User: How does a nanobody grip a site where exposed strand backbone and nonpolar side chains lie among lysines and glutamates? The target is a bacterial MOSC domain-containing protein.

Target sequence: MAKMAFNMVFTKHPNGTYEPSRKVKLGKELSGPGKYFSHSNYFGPINIADLSGCEIEAVEEGDTLVIKEFS

Starting nanobody: QVQLQESGGGLVQAGGSLRLSCAASGSSISLYYMGWYRQAPGKQRELVAVISDDLRIYADSVKGRFTISRDNAKNTVYLQMDSLRPEDTAVYYCNAMDIENPDVQYWGQGTQVTVSS

Modelled complex:
């Protein structure tokens, strides 16, 4: 399990959206590059934009980063 | 189809602690992303914390001060709130979001937390 900065996993774009920089899993939801999260849509149980100040704890499972905690 | 009842709110001095409970009935909490949200007067409801089998999330504003936990045998979710501040004053709501169908959400009635100086 690795602890990393939010911006190592999600790229903030000028239009205020966030894009995963790689394949990610949050709860049961899969996502990855090419998907955009705003203040009005959710990744799994949460709005990613609300968590931009957090650190992420995750594990590698194949090519996917499985997120275990935002804190 | 799950019913949620919060308890444990009240009046507390700044720097104090409270433990909120959310008792669930009608369905197992293991089927849901269980969460705490809060709403202060004149503000939008905001996320506080979420828990499931493999996931724990805290809002940045409560990091290091609040701890979400659960007891599956009691079908209950808790929010331990330490180092409370006046800005934590709000109605706190328990939420259950169906893991298999996230558009399905259930809410408790809320419990008031008031933090005085």
């Amino acid at each position: 399990m690795a602890k990393m900065a939010f911006n190592m996993v999600f790229t903030k774009h000028p239009n205020g959206t966030y894009e995963p920089s790689r394949k990610v899993k949050l709860g049961k939801e899969l996502s990855g590059p090419g998907k955009y999260f705003s203040h009005s849509n959710y990744f799994g149980p949460i709005n990613i934009a609300d968590l931009s100040g957090c650190e992420i704890e995750a594990v590698e499972e194949g090519d996917t980063l499985v997120i275990k905690e935002f804190s | 189809q799950v019913q949620l009842q919060e308890s444990g709110g009240g009046l507390v001095q700044a720097g104090g602690s409270l433990r909120l409970s959310c008792a669930a009935s009608g369905s197992s909490i293991s089927l849901y992303y269980m969460g705490w949200y809060r709403q202060a007067p004149g503000k939008q409801r905001e996320l506080v914390a979420v828990i499931s089998d493999d996931l724990r999330i805290y809002a940045d504003s409560v990091k290091g001060r609040f701890t979400i936990s659960r007891d599956n045998a009691k079908n209950t979710v808790y929010l331990q709130m330490d180092s409370l501040r006046p800005e934590d004053t709000a109605v706190y709501y328990c939420n259950a979001m169906d893991i298999e169908n996230p558009d399905v959400q259930y809410w408790g009635q809320g419990t008031q937390v008031t933090v005085s100086s």

Reply: It has to make up for the water it displaces, pairing polar groups and fitting nonpolar surfaces together. The structures and outcomes here are all model predictions, with nothing measured in an assay. Numbering runs sequentially along each chain, without an antibody scheme.

At the start, Arg56 and Tyr58 in the binder's CDR2 pair their backbone with the target strand carrying Lys68 and Phe70. In CDR3, Glu100 forms a salt bridge with target Lys28. Each round alters the best design so far, called the parent sequence.

User: What is the verdict on L55F?

Reply: Beneficial, by prediction, so it enters the parent sequence. In CDR2, Leu55 rests against target Leu26, Pro45 and Lys68. Phenylalanine keeps these and adds Gly27, plausibly because its flat ring covers more surface. Binder Asp54 also gains target Gly27, and binder Tyr58 gains Glu69 and Ser71, while binder Tyr33 loses Gly27 and its hydrogen bond to the Lys28 backbone.

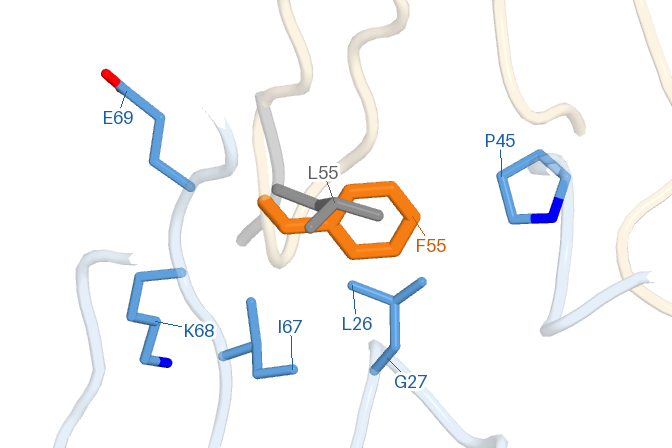
L55F, with the old side chain gray, the new one orange, and target residues including Leu26, Gly27, Pro45 and Lys68 blue. Throughout, dashed lines are the polar contacts of just the one model drawn; the text goes by what most predictions agree on, which may be fewer bonds.

User: Where does F55Y land relative to the parent sequence?

Reply: Below it in the predictions, so Phe55 stays. Tyrosine touches the same target residues, so the contacts don't explain the drop. Its hydroxyl may be costly to bury without a partner.

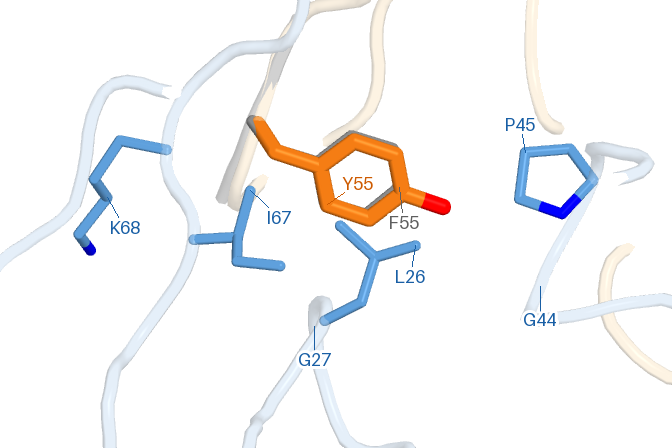
F55Y beside target Leu26, Gly27, Pro45 and Lys68.

User: If we swap in A59N, does the binder hold onto the target any differently?

Reply: Yes, it is predicted to hold on better, and Asn59 is carried forward. Neither alanine nor asparagine at this CDR2 position keeps a lasting contact with the target. An effect on the loop's own shape is possible, but that is a guess.

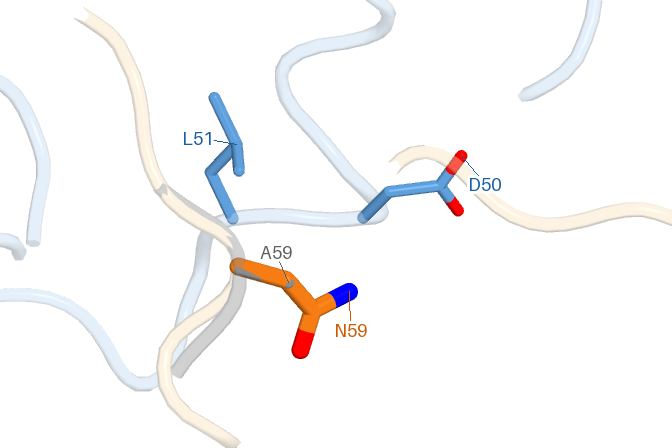
A59N with target Asp50 and Leu51.

User: Is S52L going to bind the target worse?

Reply: Yes, far worse by prediction, so Ser52 remains. This CDR2 serine has no persistent target contact, yet with leucine the binder cannot be placed reliably. A bulky side chain may distort the loop and displace neighbors that do touch the target.

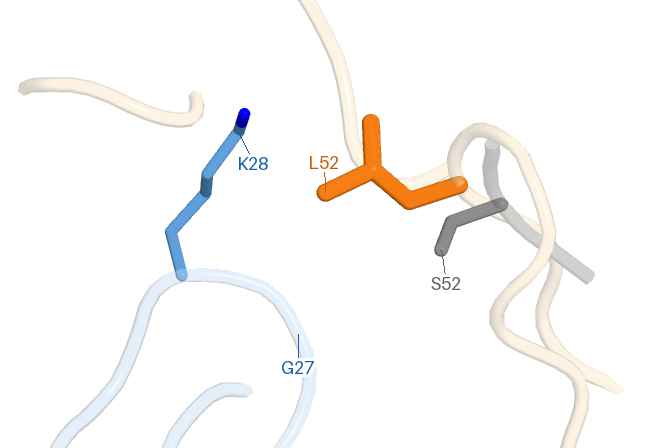
S52L with target Gly27 and Lys28.

User: And the verdict on Y33F?

Reply: Neutral, as computed, and the parent sequence keeps Tyr33. Either ring at this CDR1 position lies against target Pro45, which suggests that the hydroxyl adds little in this background.

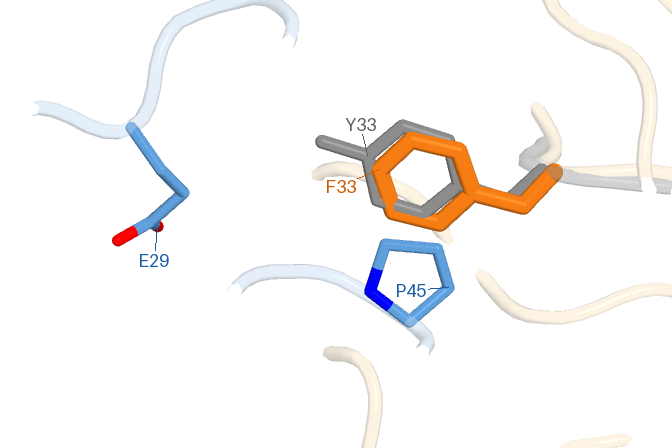
Y33F near target Glu29 and Pro45.

User: Where does the pair Y33E and I99E land?

Reply: Far below the parent sequence in predicted binding, and both are dropped. Binder Glu33 still touches target Pro45, while in CDR3 Glu99 replaces isoleucine's packing against target Lys28 with a salt bridge. Lost nonpolar surface or crowded negative charge near binder Glu100 may outweigh that new bridge, though neither change can be singled out.

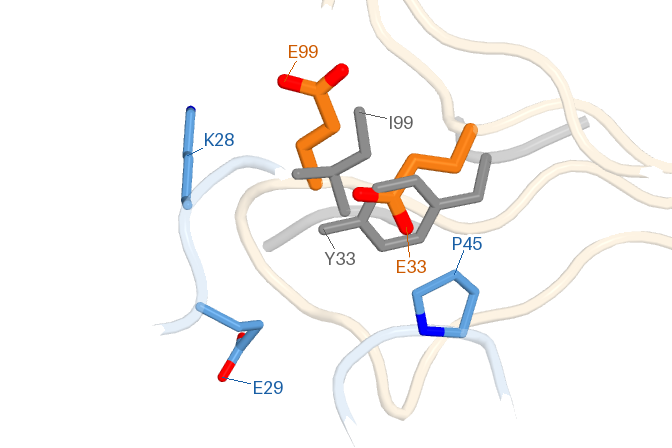
Y33E and I99E with target Lys28, Glu29 and Pro45.

User: With F55T and Y58N together, does the binder's hold differ?

Reply: Yes, it is expected to lose much of its hold, so neither is kept. In the parent sequence, Phe55 covers the target patch around Leu26 and Pro45, and Tyr58 lies against target Glu69 and Ser71. The variant has no dependable bound arrangement. Removing both rings plausibly costs too much packing, but this round cannot divide the blame.

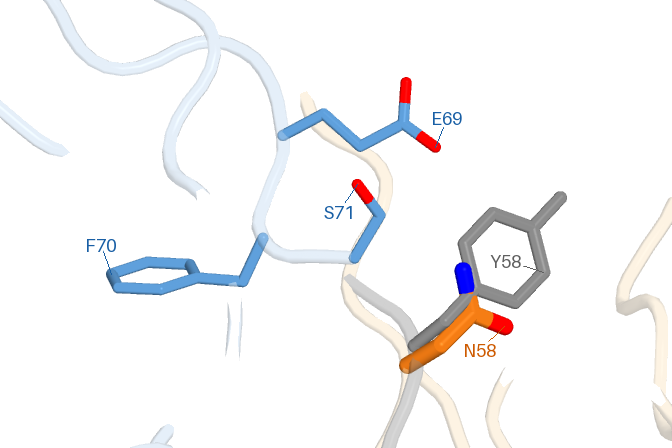
Y58N, one of the paired changes, beside target Glu69, Phe70 and Ser71.

User: Will I57D bind worse?

Reply: Yes, the prediction is far worse, and the change is discarded. Ile57 in CDR2 sits against target Ile46, Leu51 and Phe70, an entirely nonpolar cluster. With aspartate, no trustworthy complex emerges, probably because a carboxylate would shed its water there and get no polar partner in return.

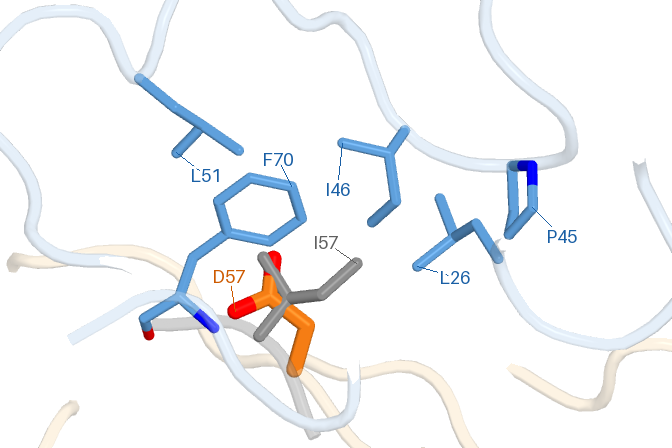
I57D with target Ile46, Leu51 and Phe70.

User: What is the call on I57V?

Reply: Beneficial in the model, and Val57 joins the parent sequence. Valine reaches the same target Ile46, Leu51 and Phe70, so the contacts alone don't account for the gain. It remains nonpolar and branched near the backbone, a shape suited to strands, and being a carbon smaller may ease the fit.

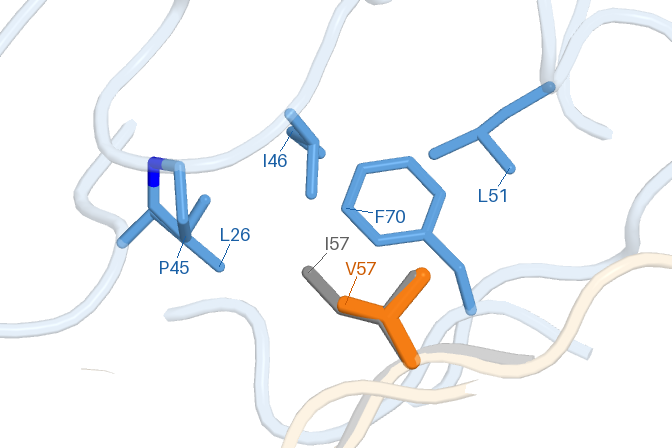
I57V facing target Ile46, Leu51 and Phe70.

User: Where does M97F stand against the parent sequence?

Reply: On par, as predicted, so it is not adopted. Met97 in CDR3 touches target Pro45, and phenylalanine reaches Tyr42 as well. An additional contact evidently need not improve a design.

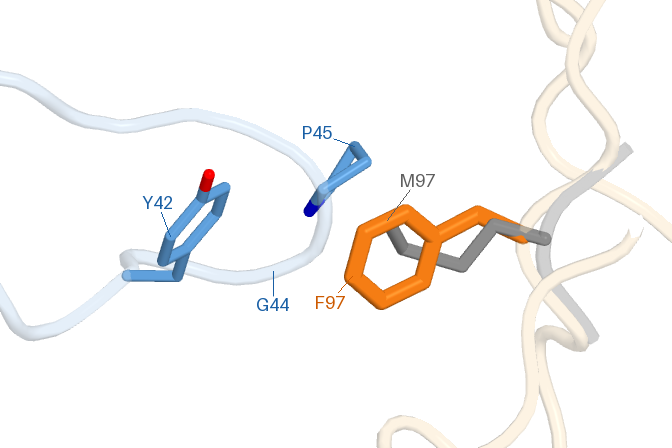
M97F near target Tyr42, Gly44 and Pro45.

User: If we bring in Y33I and V57M, does the grip change?

Reply: Yes, the predicted grip weakens greatly, and the parent sequence stands. Binder Tyr33 normally meets target Pro45 and binder Val57 the nonpolar cluster, but the variant's placement is too uncertain to show new contacts. Methionine may be too long, or isoleucine a poor substitute for the ring, or both.

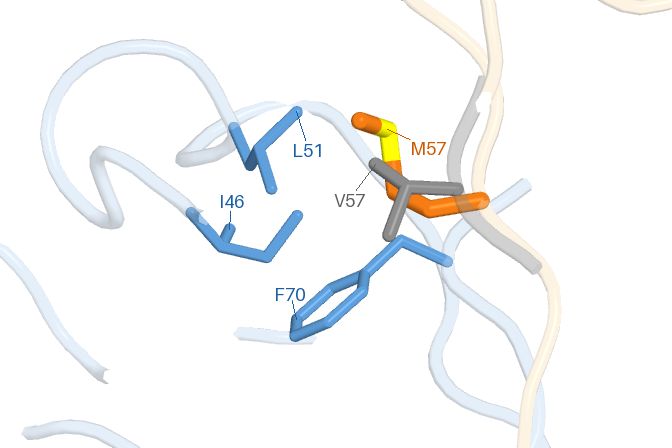
V57M, one of the paired changes, with target Ile46, Leu51 and Phe70.

User: Is the variant with M97I and P102L going to bind worse?

Reply: No, it is predicted to bind better, and both CDR3 changes are kept. Ile97 only grazes target Pro45, where methionine packs against it, while Leu102 reaches target Gly44, where proline has no stable contact. Binder Val50 and Phe55 also gain contact with target Ile46. The interface may settle more snugly, though the credit belongs to the pair.

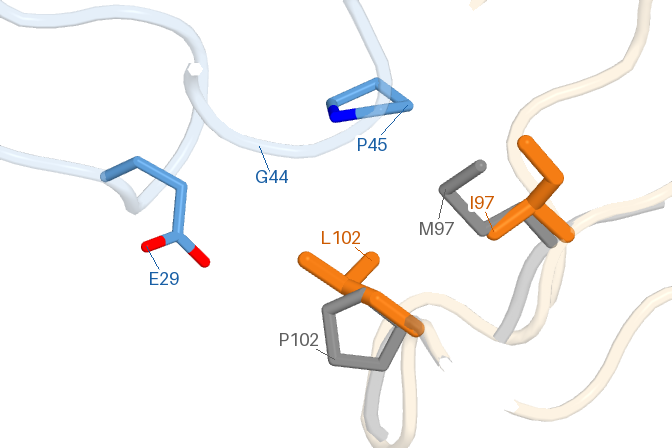
M97I and P102L with target Glu29, Gly44 and Pro45.

User: What is the verdict on F55A?

Reply: Strongly detrimental, by prediction, so Phe55 is retained. The ring spans target Leu26, Gly27, Pro45, Ile46 and Lys68, whereas alanine reaches only Lys68. Binder Asp54 and Asp60 lose their respective contacts with target Gly27 and Gly53, and binder Glu100 loses its bridge to Lys28.

New polar links appear, from binder Tyr33 to target Glu29 and from binder Asp54 to target Lys68, but they apparently cannot replace the ring's packing.

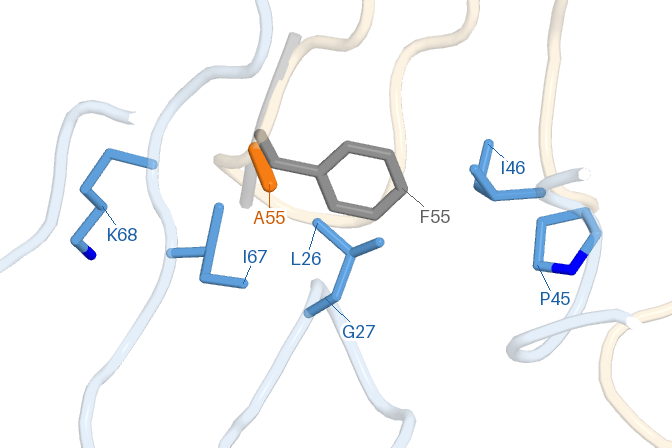
F55A among target Leu26, Gly27, Pro45, Ile46 and Lys68.

User: Where does V57S fall relative to the parent sequence?

Reply: Far below it in the model, so Val57 stays. Serine keeps target Phe70 but lets go of Ile46 and Leu51. Binder Tyr58 also loses target Ser71, and a salt bridge from framework Lys63 to target Glu55 disappears. Serine is probably too small and polar for the cluster, and the loosening seems to spread.

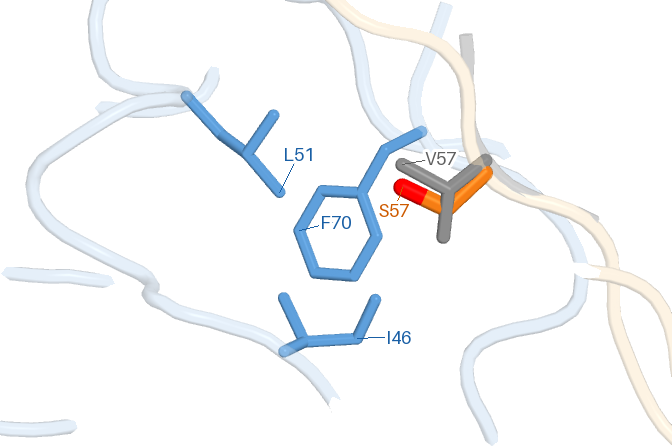
V57S beside target Ile46, Leu51 and Phe70.

User: Does swapping in D54Q alter the hold?

Reply: Not really; predicted binding is much as before, and Asp54 remains. Both side chains at this CDR2 position lie against target Gly27, suggesting that the contact does not need a negative charge.

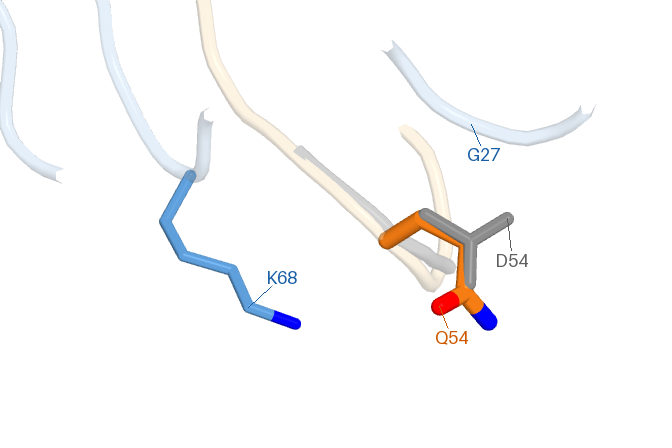
D54Q with target Gly27 and Lys68.

User: Is Y58G going to bind worse?

Reply: No, about equally by prediction, though the parent sequence keeps Tyr58. Glycine gives up the ring's contacts with target Glu69 and Ser71 but preserves the backbone hydrogen bonding to Phe70. The backbone therefore seems to do the main work here. This also hints that F55T is the costlier partner of Y58N, although neither is tried alone.

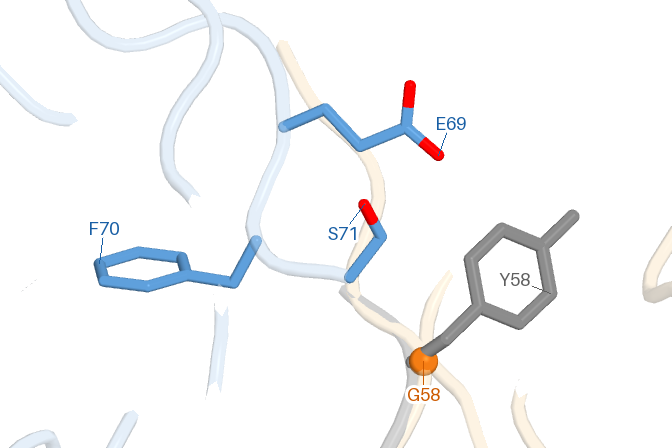
Y58G alongside target Glu69, Phe70 and Ser71.

User: And the verdict on V50W?

Reply: Highly detrimental, as computed, and it is not kept. Val50 in CDR2 touches target Ile46. Tryptophan adds target Pro45, as does binder Leu102, but binder Phe55 loses Pro45 and binder Val57 loses Ile46. The large indole seems to wedge those neighbors away from their partners.

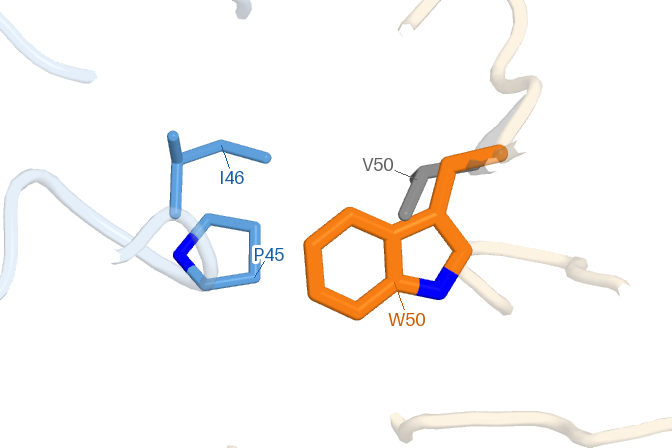
V50W against target Pro45 and Ile46.

User: Which design comes out best overall?

Reply: The one carrying L55F, I57V, A59N, M97I and P102L. It is predicted to bind far better than the starting nanobody, and its interface is modelled with confidence.

Final sequence: QVQLQESGGGLVQAGGSLRLSCAASGSSISLYYMGWYRQAPGKQRELVAVISDDFRVYNDSVKGRFTISRDNAKNTVYLQMDSLRPEDTAVYYCNAIDIENLDVQYWGQGTQVTVSS

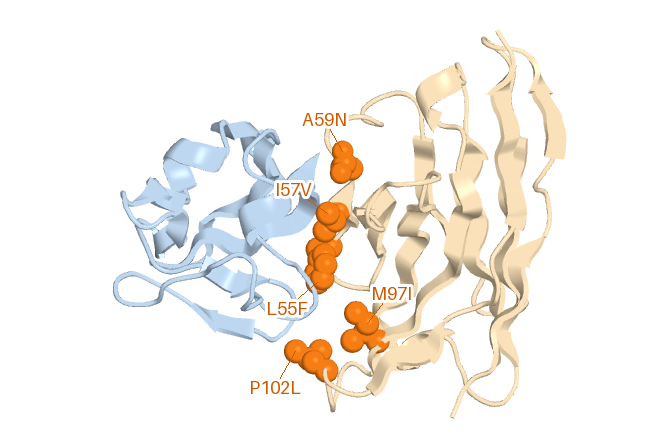
The whole final complex, with the target pale blue, the binder pale orange, and side chains that differ from the start as orange spheres.

User: So what does this target want from a binder?

Reply: The predictions favor a CDR2 whose backbone at positions 56 and 58 pairs with the target strand at Lys68 and Phe70, supported by well-fitted nonpolar side chains. Binder position 55 does best with phenylalanine, spread over target Leu26, Gly27, Pro45, Ile46 and Lys68. Position 57 does best with valine, against target Ile46, Leu51 and Phe70.

Around that core, they favor compact binder residues at 50 and 52, asparagine at 59, and Ile97 together with Leu102. Either tyrosine or phenylalanine serves at 33, and the side chains at 54 and 58 appear less critical. The best design also has salt bridges from Glu100 to target Lys28 and from Lys63 to target Glu55, though no round changes those positions.

The predictions argue against a charged or small polar residue at 57, shrinking the ring at 55 or adding a hydroxyl to it, bulk at 50 or 52, and glutamates at both 33 and 99. A new salt bridge or extra contact appears to be worth little if it comes at the expense of the nonpolar fit.